The target is the GAF domain of the glycerol metabolism operon regulatory protein from Citrobacter freundii.

Target sequence: ALLTIAQAALEDAWEFMDGRPCALLILDESACILSRCGDPQTVEQLAELGFRDGSYCAESIIGSCALSLATMPGQPTKTSGDQHFKQALHPWSFCSTPVFDNHGRLFGSISLCCLVEHECVSDLSLTLAIAREVGNSL

Starting minibinder: MSEELKKLIVKLIKEDKRFRGIKDDDEIVDVAYDALDEVNTLDDIKSESDLKSWLRPIKYAVKVHLRRKQ

Predicted structure:
Amino acid sequence: ALLTIAQAALEDAWEFMDGRPCALLILDESACILSRCGDPQTVEQLAELGFRDGSYCAESIIGSCALSLATMPGQPTKTSGDQHFKQALHPWSFCSTPVFDNHGRLFGSISLCCLVEHECVSDLSLTLAIAREVGNSL
Amino acid sequence: MSEELKKLIVKLIKEDKRFRGIKDDDEIVDVAYDALDEVNTLDDIKSESDLKSWLRPIKYAVKVHLRRKQ
Repeated sequence: ALLTIAQAALEDAWEFMDGRPCALLILDESACILSRCGDPQTVEQLAELGFRDGSYCAESIIGSCALSLATMPGQPTKTSGDQHFKQALHPWSFCSTPVFDNHGRLFGSISLCCLVEHECVSDLSLTLAIAREVGNSL
Repeated sequence: MSEELKKLIVKLIKEDKRFRGIKDDDEIVDVAYDALDEVNTLDDIKSESDLKSWLRPIKYAVKVHLRRKQ
């Protein structure tokens, strides 16, 4: 249910990105990547860093990153640049928001990823809007 | 919120052909205000440039709103 609903919401959001070099990710409650979409080059760059379907993004694995923090402790988080423990992530910006259903149950998270030079001030709020729509549909 | 900001929101949203057919300008403004207020950004919008940096979340919110009306 999470994946199907979230994929539809990401399609809506991607429409307004107008080809922006970014990727949108769906993670489950264990910070496992379930699906990725967005700019094909950006998606491939992230895949080369190990961010593929089935990859775990827990803090114990990748260090401090919004991908790990959005589901543990479970709040909207942005991390960028030298905030990341891993040097390979220093060029990157991540905005992630947890997905809760109407009963407060955590189902996963929605993330927007891009190189720092392409980050936008509104990125976290976009993940909030997407995560809210997904949660309301669960 | 100033009347100038309301007019600017409508102008920028309707520049996108995907939203040009919306007849109720107050509806657009209400959705945009809710989206900006949710992230405590409404008071931070001082210019057209500020508003443009927030258009993607606003456009997403408007699209979701219109889909729910179908």

Every structure and binding effect described here is predicted by computation, not measured.

## Mutant 1: R56P+Y60F

In the binder's third helix, Arg56 hydrogen-bonds to the target's Phe16 backbone and touches Met17, close to the like-charged Arg20. Binder Tyr60 lies against target Asp12, Ala13, Leu126, Ala129 and Ile130.

The mutant is predicted to bind far better and becomes the parent. Pro56 keeps the Met17 contact, while Phe60 adds target Ala9 and Glu133. Relieving charge repulsion and removing a hydroxyl from a largely nonpolar patch could both help.

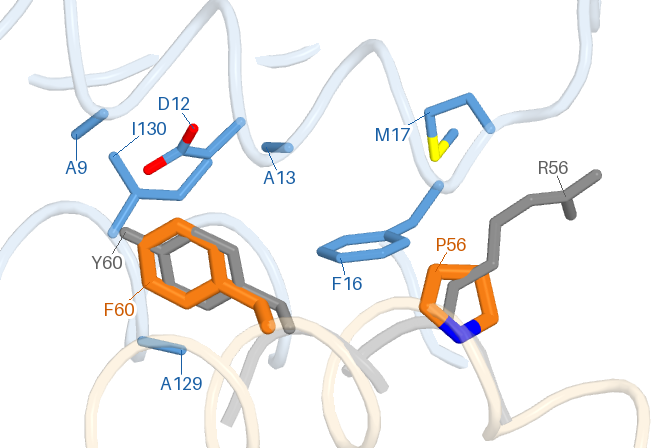
Y60F and R56P near target Ala13, Phe16, Met17 and Ile130, with old side chains gray, new ones orange and target residues blue. Only one of the repeated predictions is pictured each time, with dashes for its possible hydrogen bonds; the text follows the consensus of the predictions, so the two can differ.

## Mutant 2: P56G+R67K

Binder Pro56 rests on target Met17, and binder Arg67 pairs with target Asp12.

Predicted affinity falls. Lys67 keeps the salt bridge, but Gly56 leaves Met17 and only grazes target Leu126, and binder Arg18 loses its bridge to target Glu15. Glycine may offer too little surface and too much flexibility.

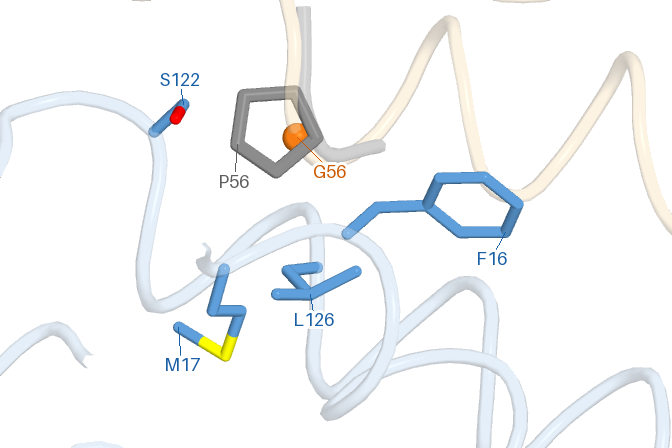
P56G with target Phe16, Met17, Ser122 and Leu126.

## Mutant 3: E38Q+P57V

Glu38, in the binder's second helix, forms a salt bridge with target Arg132. Binder Pro57 touches target Ser122 and Leu126.

This pair outperforms the parent in silico, and both edits carry forward. Gln38 hydrogen-bonds to Arg132, while Val57 sits against target Ser125 and Leu126. Valine may fit this surface better, and it restores a backbone NH to the helix.

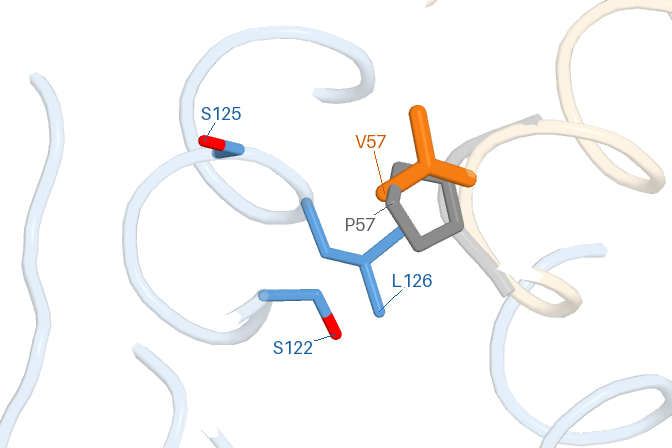
P57V with target Ser122, Ser125 and Leu126.

## Mutant 4: R18I+W54S

Binder loop residue Arg18 lies against target Glu15 and Phe16, hydrogen-bonds to the Glu15 backbone and pairs with Asp18. Binder Trp54 covers target Val121, Ser122 and Ser125.

The mutant is predicted to bind worse. Ile18 retains the packing without the polar bonds, and Ser54 just brushes Ser122. New contacts from binder Val39 to target Leu128 and Ala129 apparently cannot compensate.

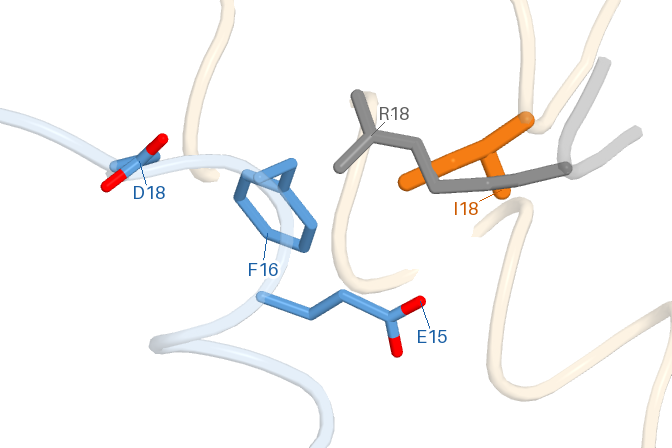
R18I with target Glu15, Phe16 and Asp18.

## Mutant 5: R18P+K59Y

The edits replace binder Arg18, with its bonds to target Glu15 and Asp18, and binder Lys59, which leans on target Phe16.

Predicted affinity drops. Pro18 and Tyr59 each touch only Phe16. Losing arginine's hold on the acidic patch is a plausible cause, though tyrosine may contribute.

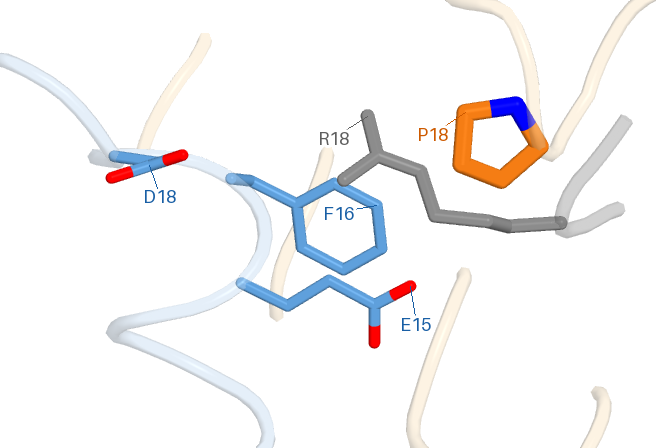
R18P with target Glu15, Phe16 and Asp18.

## Mutant 6: F19Y

Phe19, in the binder loop, touches target Phe16.

Tyrosine underperforms in silico. It still meets Phe16, but binder Arg18 loses its salt bridge to target Asp18, suggesting that the added hydroxyl unsettles the loop.

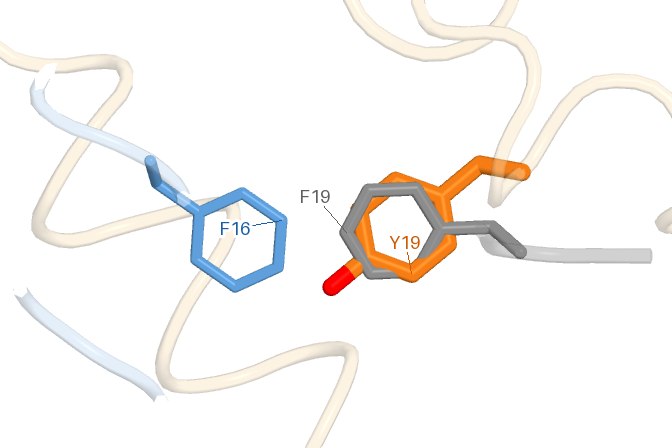
F19Y beside target Phe16.

## Mutant 7: W54L+F60Y

Binder Trp54 spans target Val121, Ser122 and Ser125. Binder Phe60 sits among target Ala9, Asp12, Ala13, Ala129, Ile130 and Glu133.

The combination is predicted to bind worse. Leu54 makes only a glancing contact with Ser122, although Tyr60 adds target Leu126 and binder Val39 reaches target Leu128 and Ala129. The lost ring at 54, the hydroxyl at 60, or both may be responsible.

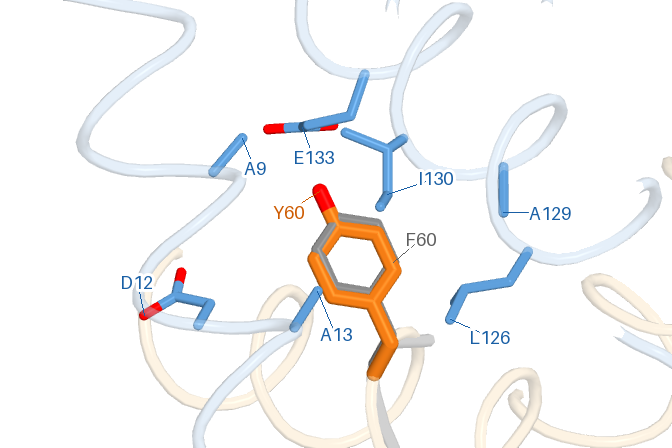
F60Y with target Ala13, Leu126, Ala129 and Ile130.

## Mutant 8: K63V

Binder Lys63 lies along target Asp12 and Phe16.

Predicted affinity is about the same, so the parent stays. Val63 keeps only Phe16, which binder Phe60 now touches too. The lysine's charge seems dispensable here.

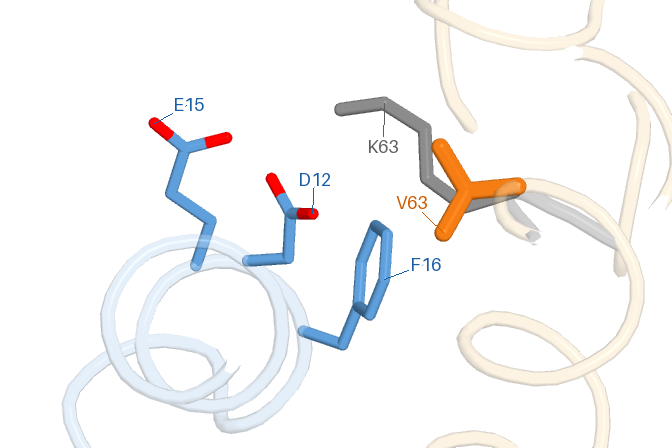
K63V with target Asp12, Glu15 and Phe16.

## Mutant 9: F19Y+F60Y

Both binder rings gain a hydroxyl: Phe19 against target Phe16, and Phe60 in the patch around target Ala13 and Ile130.

Predicted affinity falls sharply. Tyr19 keeps its contact, while Tyr60 trades target Ala9 for Leu126. The loss exceeds that of F19Y alone, which suggests that a hydroxyl at 60 has its own cost, perhaps through being stripped of water.

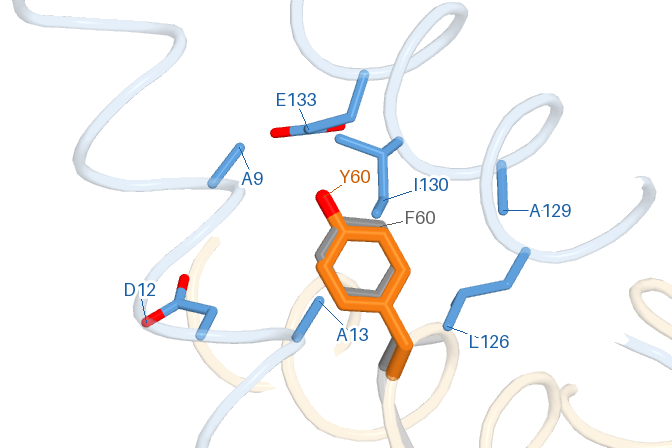
F60Y with target Ala9, Ala13, Leu126 and Ile130.

## Mutant 10: K59R+R67Q

Binder Lys59 touches target Phe16, and binder Arg67 bridges to target Asp12 and Glu133 in this model of the parent.

The mutant underperforms in silico. Arg59 gains a hydrogen bond to the Phe16 backbone and a salt bridge to target Asp18, whereas Gln67 only hydrogen-bonds to Asp12. The charge lost at 67 may outweigh those gains.

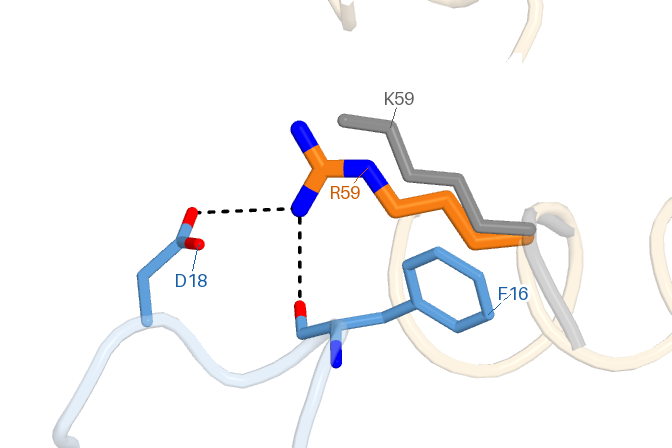
K59R with target Phe16 and Asp18.

## Mutant 11: R18F+S53F

Binder Arg18 engages target Glu15, Phe16 and Asp18, while the backbone of binder Ser53 hydrogen-bonds to target Ser122.

This mutant is predicted to bind far worse. Phe53 keeps that bond and adds target Val121, but Phe18 finds no stable partner. Binder Phe19 and Lys63 also leave Phe16, although binder Phe60 gains it and target Leu126. The loop appears to have lost its anchor.

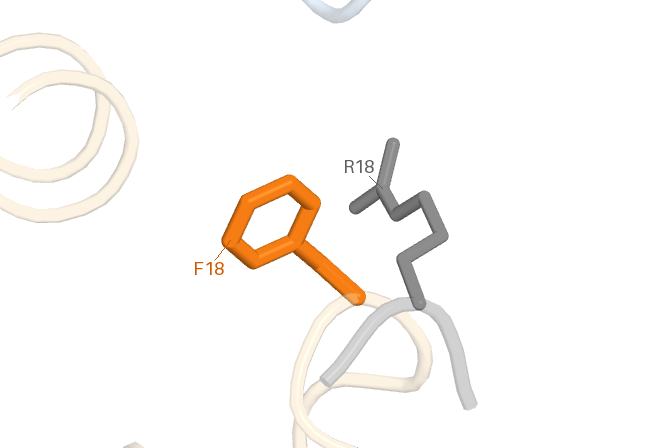
R18F, with the old binder overlaid on the new pose and no target residue near enough to draw.

## Mutant 12: F19L+F60R

Binder Phe19 meets target Phe16, and binder Phe60 fills the patch around target Ala13, Ala129 and Ile130.

Predicted affinity declines. Leu19 still touches Phe16. Arg60 packs only against Ala13 and Ile130, and pairs with target Glu133 as binder Arg68 loses that bridge. A charged chain probably covers this patch less well than a ring.

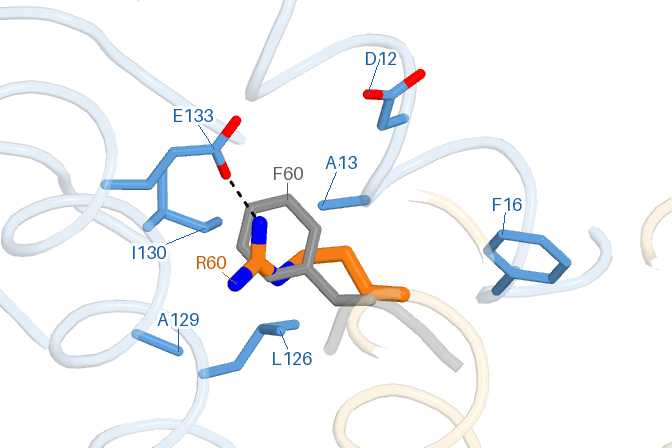
F60R with target Ala13, Ala129, Ile130 and Glu133.

## Mutant 13: F19W+K59E

Binder Phe19 and Lys59 both lean on target Phe16.

In silico, the mutant underperforms by a wide margin. Both new residues still touch Phe16, but binder Arg18 loses its bridge to target Asp18. Tryptophan may crowd the loop, and glutamate brings negative charge toward an acidic region.

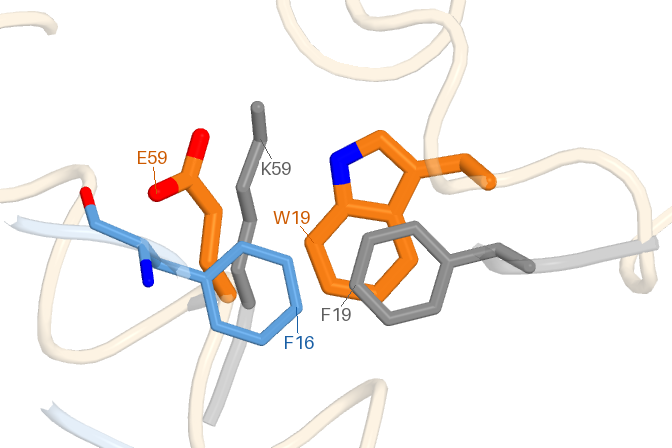
F19W and K59E beside target Phe16.

## Mutant 14: F19M

This edit exchanges the binder's Phe19 ring, against target Phe16, for a flexible nonpolar chain.

Predicted binding is essentially unchanged, and the parent is kept. Met19 makes the same contact, so aromatic stacking seems unnecessary.

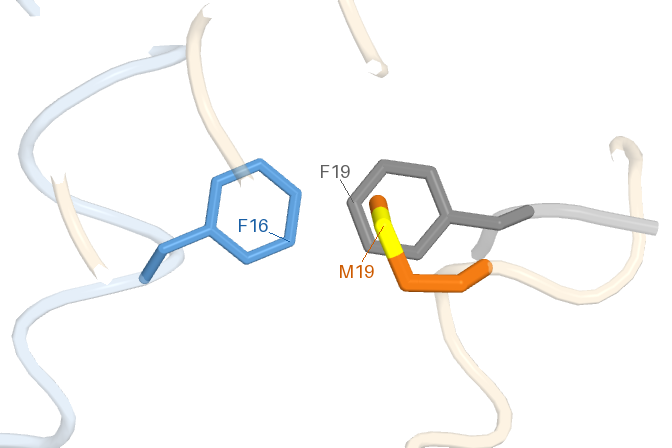
F19M beside target Phe16.

## Mutant 15: V57W+F60S

Binder Val57 touches target Ser125 and Leu126, a helical turn from Phe60 and its patch around target Ala13 and Ile130.

The mutant is predicted to bind far worse. The model cannot place it reliably, so its contacts are unknown. Serine could leave a cavity, and tryptophan could clash.

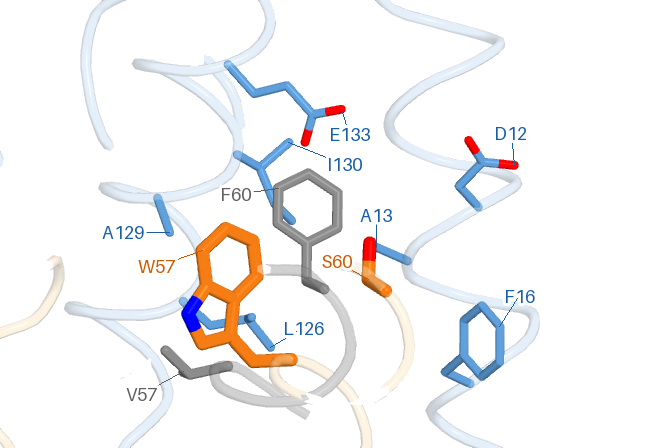
F60S and V57W with target Ala13, Phe16, Leu126 and Ile130.

## Mutant 16: F19L

Binder Phe19, against target Phe16, becomes leucine with no accompanying edit.

Predicted affinity rises, and this becomes the parent. Leu19 has the same partner, so the contacts do not explain the gain; a compact nonpolar chain may suit the loop better. The result also points to F60R as the liability in mutant 12.

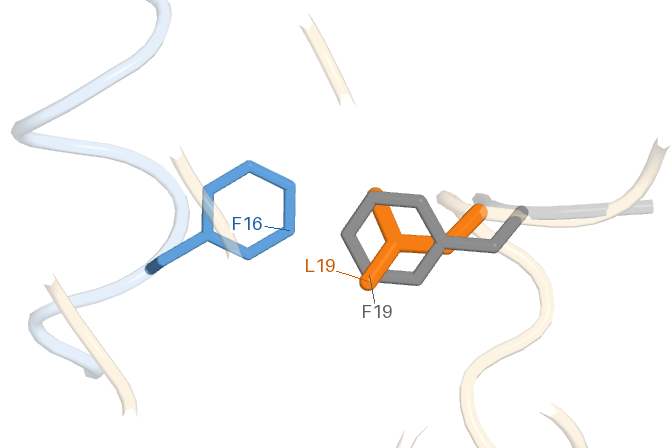
F19L beside target Phe16.

## Mutant 17: W54Y+V64Q

Binder Trp54 covers target Val121, Ser122 and Ser125, and binder Val64 touches target Glu133.

The pair is predicted to bind better and is carried forward. Tyr54 preserves the packing, while Gln64 keeps Glu133 and adds a hydrogen bond to target Asp12. Binder Val39 gains target Ala129, though binder Gln38 loses its hydrogen bond to target Arg132. An amide plausibly suits the acidic surroundings of 64, but neither edit is tested alone.

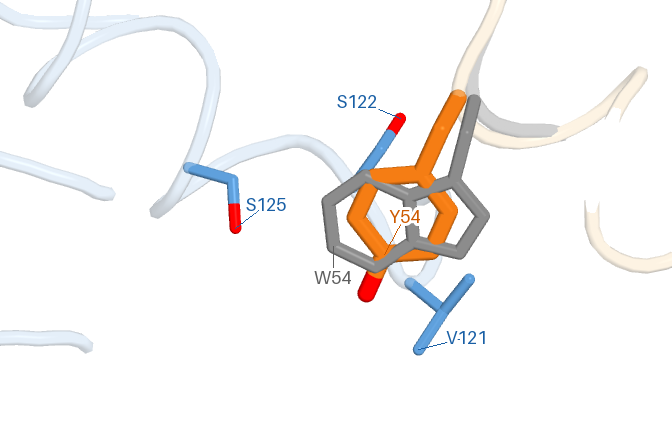
W54Y with target Val121, Ser122 and Ser125.

## Mutant 18: S53E+R67K

Binder Ser53 hydrogen-bonds through its backbone to target Ser122, and binder Arg67 pairs with target Asp12.

The mutant performs about as well in silico, so the parent stands. Both interactions survive, and Glu53 also touches target Val121. A backbone bond and a retained positive charge would explain the tolerance.

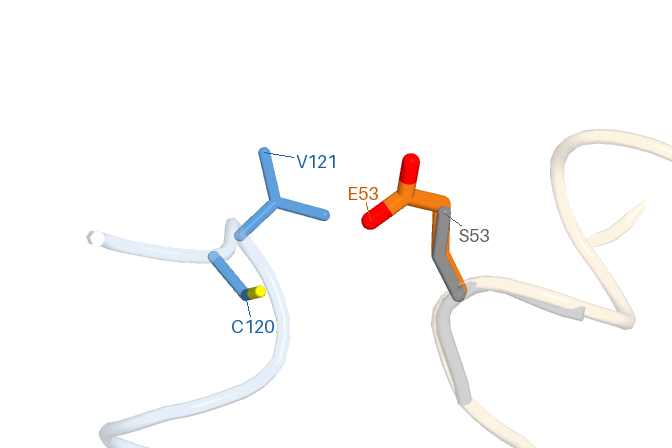
S53E with target Cys120 and Val121.

## What the target wants

The best design is mutant 17, carrying F19L+E38Q+W54Y+R56P+P57V+Y60F+V64Q. It is predicted to bind far better than the start, with a confidently modelled interface.

Final sequence: MSEELKKLIVKLIKEDKRLRGIKDDDEIVDVAYDALDQVNTLDDIKSESDLKSYLPVIKFAVKQHLRRKQ

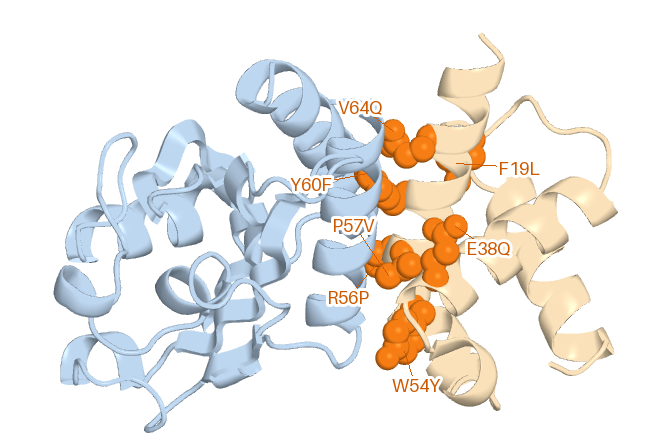
The final complex, with the target pale blue, the binder pale orange and the changed side chains as orange spheres.

The predictions favor a nonpolar center. Binder Phe60 sits between the target helices bearing Ala13 and Ile130, with binder Val57 against target Leu126 and Val39 against target Ser125, Leu128 and Ala129. An aromatic ring at binder position 54 covers target Val121, Ser122 and Ser125. Against target Phe16, leucine does best of the residues tried at binder position 19.

Around that center, the predictions favor positive or neutral polar groups facing the target's acids: binder Arg18 for Glu15 and Asp18, Gln64 and a basic residue at 67 for Asp12, and Arg68 for Glu133. Binder positions 53 and 63 appear more forgiving. Pro56 and Gln38 are worth keeping, though, like Val57, Tyr54 and Gln64, they arrive in paired edits.

On the binder, the predictions argue against tyrosine at 19, a polar or charged side chain at 60, and replacing Arg18. Evidence from paired edits also counsels against tryptophan at 19 or 57, serine or leucine at 54, glycine at 56, glutamate at 59 and a neutral residue at 67.